The target was a thioredoxin from a scallop (family Pectinidae), one of a group of small proteins that carry out thiol–disulfide exchange.

Target sequence: MKDVYNMEQFETILREAGNKLVVVDFKATWCGPCKAIGPVYKNMAENEEYKNVVFCTVDVDEAPEVAEEYEVEMMPAFMFFKNGKKIKEILGANKDKIKSFIEETM

Starting nanobody (VHH) sequence: QVQLQESGGGSVQPGGSLTLSCAASGYAVINYIVGWFRQAPGKENEGVAAINGKRGLKTYADSVKGRFTISRDNAKDTVYLRMNSLKPEDTAIYYCASKLRGDWWSGNLDYWGQGTQVTVSS

The site comprised the target's active-site segment, from T29 to K35, and neighbouring surface that included V60, D61 and the loop from V72 to P76. The nanobody, numbered sequentially along its chain, met it mainly through CDR2 and CDR3. All structures and binding outcomes here were computed, and none was measured. Each step mutated the best design so far, called the parent, and was judged against it.

The first step changed A to V at position 50, N to S at 52, G to P at 56 and K to R at 58, and was predicted to weaken binding. In this CDR2 region, V50 pressed more closely on the target's W30, S52 stayed against it, and R58 kept the backbone hydrogen bonds to the target's E73 and M75. The binder's T59, however, shifted from W30 to P33. No single mutation could be blamed, and the set was discarded.

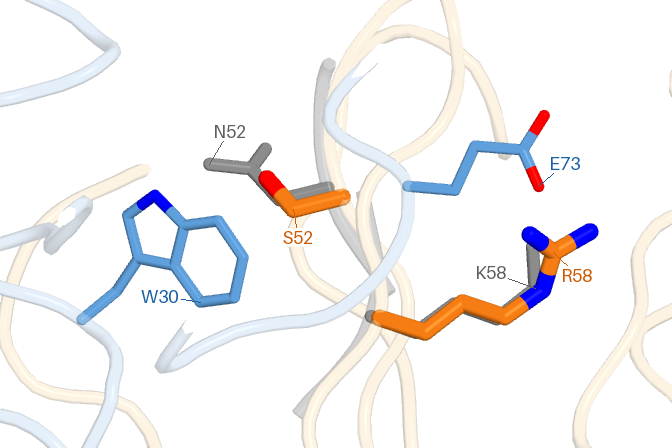
K to R at 58 and N to S at 52 beside the target's W30 and E73, with old side chains gray, new ones orange and target residues blue. Throughout, dashed lines are the polar contacts of just the one model drawn; the discussion ignores those that don't recur across predictions.

Changing K to Y at position 58 alone was beneficial for predicted binding. Lysine had held the target's E73 and M75 only through its backbone. Tyrosine kept those hydrogen bonds and laid its ring against E73 and M74, probably burying surface that the flexible lysine had left exposed. Elsewhere, the binder's A50 settled on the target's W30, while R55 let go of E68 and V72. This design became the parent.

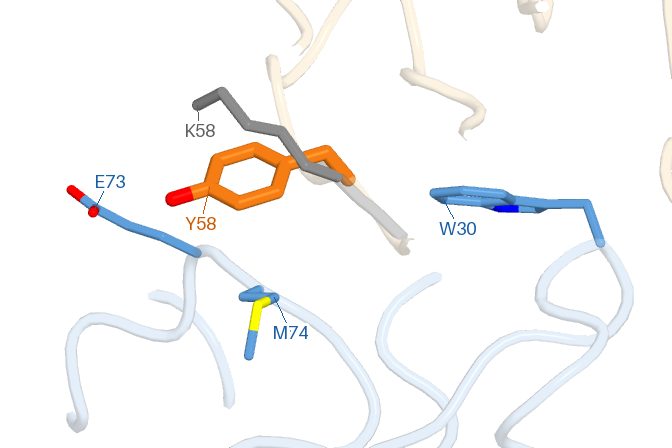
K to Y at 58, with the target's W30, E73 and M74.

The binder bearing L to I at position 57 performed about like the parent in the predictions. Leucine had touched the target's W30, V60 and E73, whereas isoleucine touched V60 and M75. The two equally sized hydrophobic side chains seemed to trade one set of contacts for a comparable one, and the parent was retained.

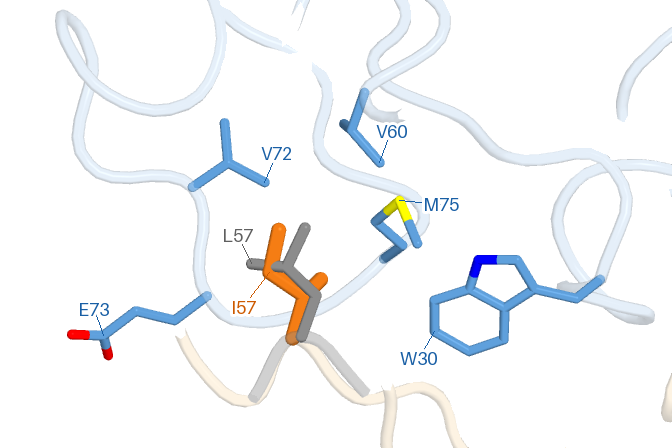
L to I at 57, among the target's W30, V60, V72, E73 and M75.

When L to I at position 57 was joined by K to I at 99, L to K at 100 and R to S at 101, predicted affinity rose. I57 again lay against the target's V60 and M75, and the CDR3 positions made no lasting contact with the target before or after. Since I57 alone had been neutral, the gain presumably involved the CDR3 mutations, perhaps through the shape or charge of the loop. All four were carried forward.

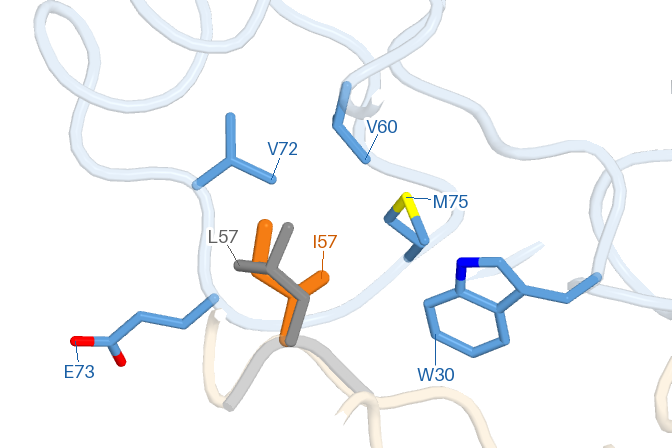
L to I at 57 in the combined variant, with the target's W30, V60, V72, E73 and M75.

The next step, L to P at position 109, was predicted to strengthen binding. Neither side chain made steady contact with the target, so the contacts offered no explanation. Proline restricts the backbone and may have steadied CDR3 in a useful conformation. This variant became the parent.

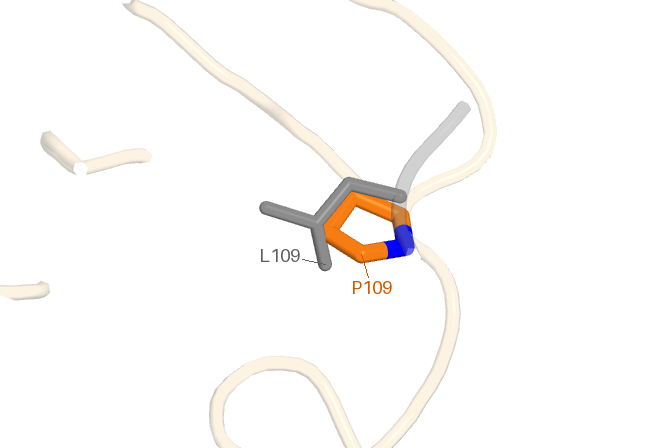
L to P at 109, with no target residue near enough to be drawn.

Changing I to L at position 57, Y to K at 58, K to L at 100 and W to F at 105 was very harmful to modelled binding. The first three restored starting residues. L57 returned to the target's W30 and E73 but left V72, and K58 lacked the ring packing on E73 and M74. The smaller F105 no longer rested on the target's G32 and P33 as tryptophan had. The parent's hydrogen bond from N52 to the target's D61 and its salt bridge from D103 to K35 also disappeared. With the damage so widely spread, no one mutation could be held responsible, and the parent stood.

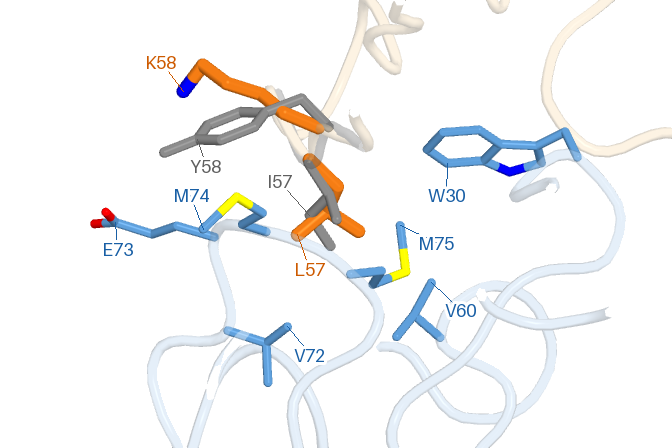
I to L at 57 and Y to K at 58, with the target's W30, V60 and V72 to M75.

The binder bearing I to L at position 33, in CDR1, was predicted to fall far short of the parent. Both side chains packed on the target's W30, but with leucine the binder's N52 lost its hydrogen bond to D61, and I57 lost touch with V72. Isoleucine branches closer to the backbone than leucine, and that shape may have been needed to seat the neighbouring CDR2. I33 was kept.

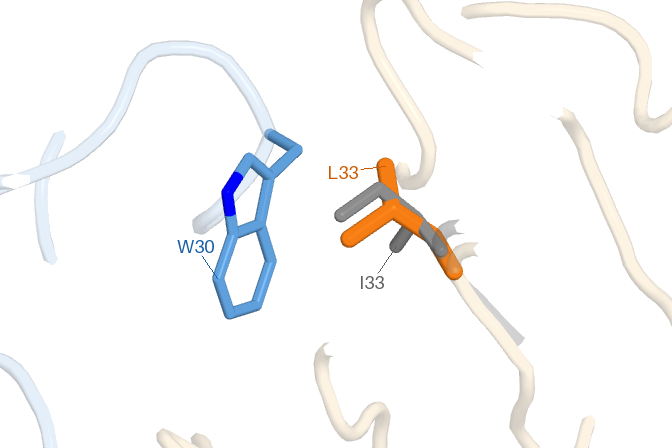
I to L at 33, beside the target's W30.

As a result of Y to W at position 58, predicted affinity fell. Tryptophan preserved the backbone pairing, lay on the target's M74 and added a hydrogen bond to the backbone of E73. It no longer packed against E73, however, and the binder's framework residue K65 lost contact with M74. The larger ring apparently fitted this surface less well, and tyrosine stayed.

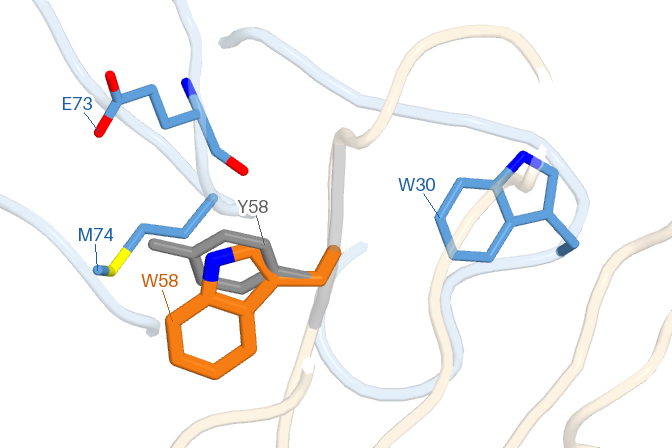
Y to W at 58, with the target's W30, E73 and M74.

Changing D to S at position 103, in CDR3, was predicted to weaken binding. Aspartate had formed a salt bridge with the target's K35, whereas the short, neutral serine only grazed T29. The binder's W105 also came away from G32 and P33, and I57 from V72, suggesting that the charge pair helped hold nearby contacts in place. The mutation was dropped.

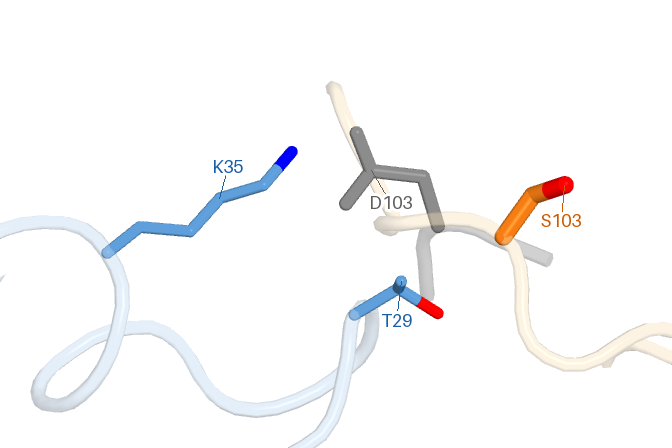
D to S at 103, with the target's T29 and K35.

A step combining A to E at position 50, N to Y at 52, I to A at 57 and S to L at 106 was severely detrimental to predicted binding. No reliable bound structure emerged, so only the old contacts could guide interpretation. The mutations put a charge where A50 had met the target's W30, replaced the asparagine that bonded to D61, and trimmed the side chain covering V60, V72 and M75. S106 had merely brushed K35. Any of these might have contributed, and none was kept.

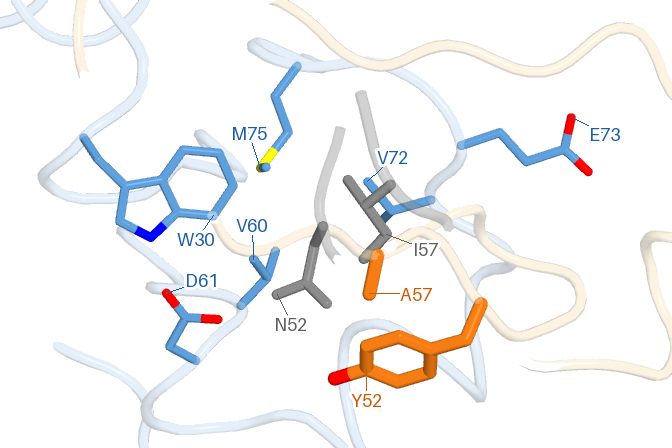
I to A at 57 and N to Y at 52, with the target's W30, V60, D61, V72, E73 and M75.

The binder bearing Y to D at position 58, G to Y at 102, D to A at 103 and W to V at 104 greatly underperformed the parent in the predictions. It too could not be placed on the target with confidence. The ring on the target's E73 and M74 gave way to an acid that might repel E73, and K35 lost its charged partner. G102 and W104 had lain only lightly against W30, though replacing them could have reshaped CDR3. The set was discarded.

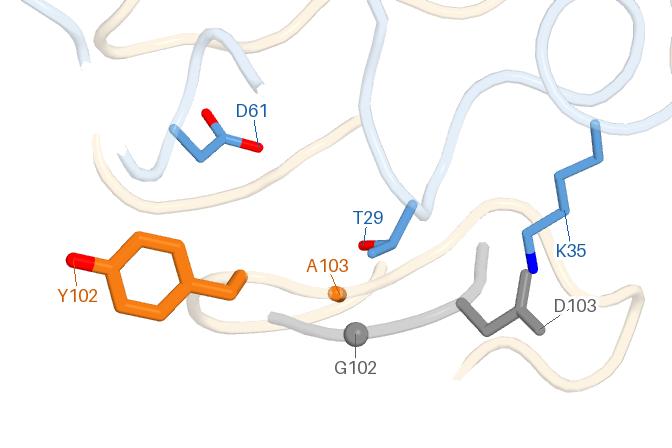
G to Y at 102 and D to A at 103, laid onto the parent's pose near the target's T29, K35 and D61.

With I to Y at position 57, some predicted affinity was lost. Tyrosine kept isoleucine's contacts with the target's V60, V72 and M75 and also reached W30 and A67, while the binder's R55 gained a salt bridge to E68. The added contacts did not account for the decline. Possibly this hydrophobic patch accommodated a compact aliphatic group more comfortably than a large ring with a hydroxyl. Isoleucine remained.

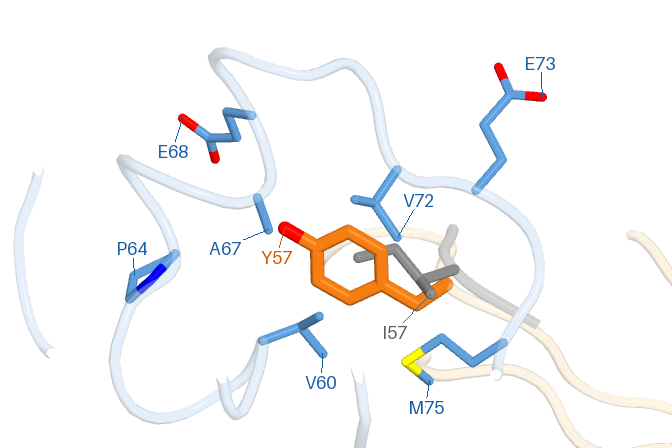
I to Y at 57, with target residues including V60, A67, E68, V72 and M75.

Changing R to K at position 55, G to F at 56, Y to W at 58 and T to I at 59 was predicted to weaken binding greatly, and left no trustworthy model of the complex. In the parent, R55 had rested on the target's P64, and G56 had skimmed E73. T59 had packed on W30 and C31 and hydrogen-bonded to the backbone of M75, a bond that an isoleucine side chain cannot make. W58 alone had caused a smaller decline, so the other mutations probably added to the harm. None was adopted.

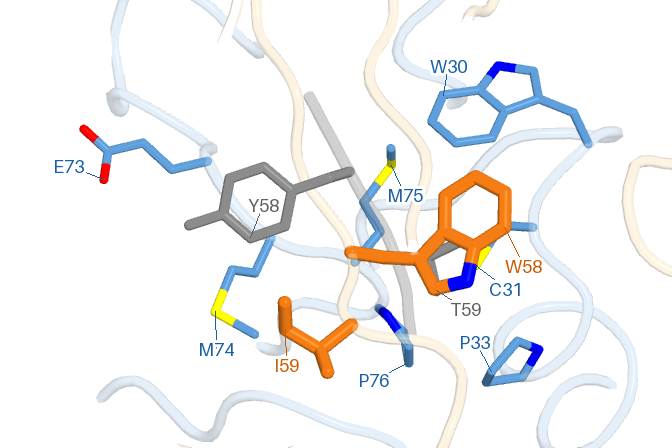
Y to W at 58 and T to I at 59, with the target's W30, C31, P33 and E73 to P76.

Reverting Y to K at position 58, with nothing else changed, was harmful to predicted binding. The backbone hydrogen bonds to the target's E73 and M75 survived, but the side-chain packing on E73 and M74 did not. This mirrored the earlier gain from tyrosine and indicated that the ring still mattered in the current parent, which was retained.

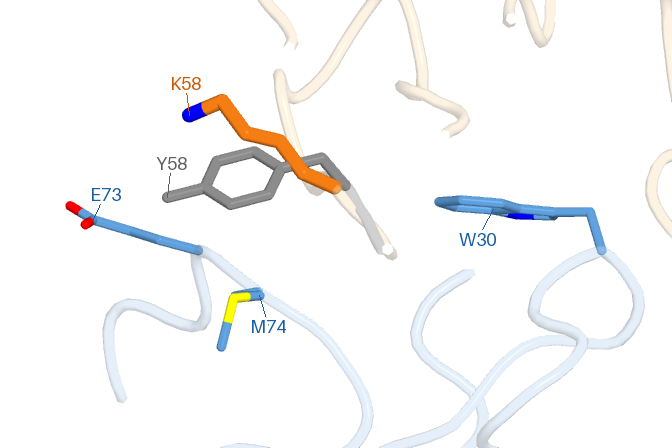
Y to K at 58, with the target's W30, E73 and M74.

The binder bearing Y to G at position 58 was computed to perform far below the parent. Again the backbone pairing persisted without the packing. The binder's I57 moved onto the target's M74, D103 packed on K35 and W105 reached C31, but A50 left W30. Besides removing the side chain, glycine probably loosened the strand, which could explain a larger loss than with lysine. It was not kept.

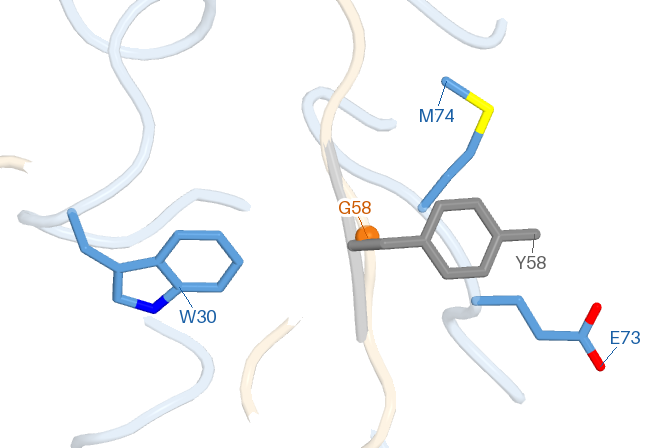
Y to G at 58, with the target's W30, E73 and M74.

As a result of D to N at position 103, predicted affinity declined. Asparagine is nearly the same shape as aspartate and still hydrogen-bonded to the target's K35, but it could not form the salt bridge. The comparison pointed to the negative charge itself as valuable, and aspartate stayed.

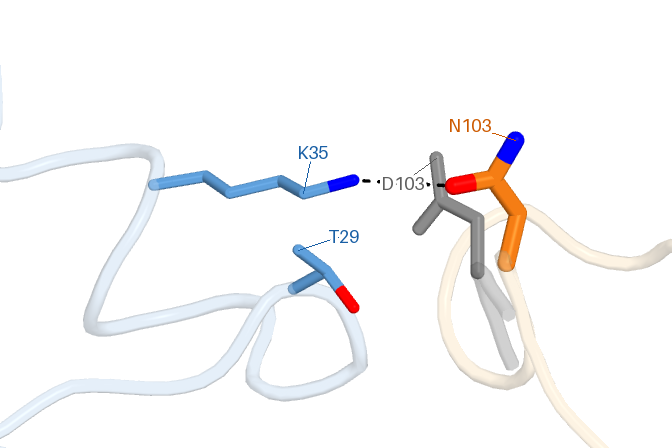
D to N at 103, with the target's T29 and K35.

Changing D to V at position 103 was predicted to weaken binding sharply, and no dependable pose was obtained. Valine offered the target's K35 neither a charge nor a hydrogen-bonding side chain, and its branching may also have strained the loop. It fared worse than the polar serine and asparagine, and was discarded.

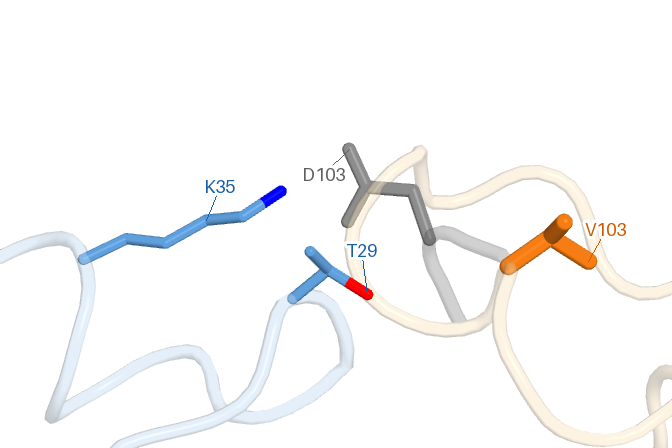
D to V at 103, laid onto the parent's pose near the target's T29 and K35.

The best design overall was therefore the parent established by L to P at position 109. It also carried L to I at 57, K to Y at 58, K to I at 99, L to K at 100 and R to S at 101. It was predicted to bind far better than the starting nanobody, and its interface was modelled with confidence.

Final sequence: QVQLQESGGGSVQPGGSLTLSCAASGYAVINYIVGWFRQAPGKENEGVAAINGKRGIYTYADSVKGRFTISRDNAKDTVYLRMNSLKPEDTAIYYCASIKSGDWWSGNPDYWGQGTQVTVSS

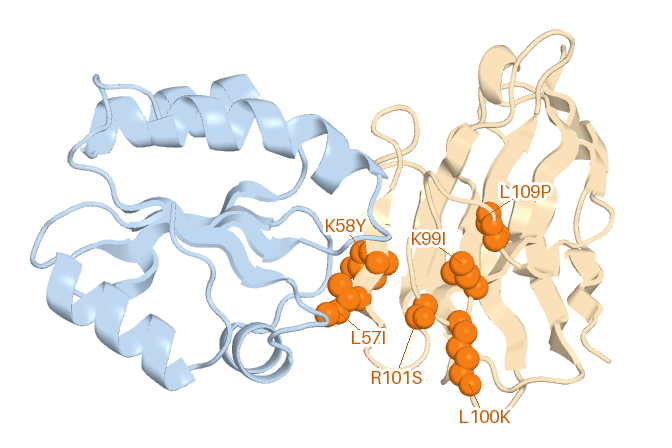
The final complex, with the target pale blue, the binder pale orange and the side chains that differ from the start as orange spheres.

The predictions favored a binder that paired its CDR2 backbone with the target's E73 and M75 and built side-chain packing around that pairing. Position 58 did best with tyrosine lying on E73 and M74, ahead of lysine, tryptophan and especially glycine. Position 57 suited a compact hydrophobic residue, isoleucine or leucine, over tyrosine. The target's W30 was enclosed by the binder's I33, A50, N52 and T59, with N52 also bonding to D61 and T59 to the backbone of M75. Of these, only I33 was tested alone, and even leucine was a poor substitute.

In CDR3, the predictions favored aspartate at 103 opposite the target's K35, with W105 resting on G32 and P33. Away from the interface, they favored proline at 109 and, as a group, I99, K100 and S101. They argued against neutralizing position 103, stripping or enlarging the ring at 58, and assuming that extra contacts or a conservative substitution would make a better binder.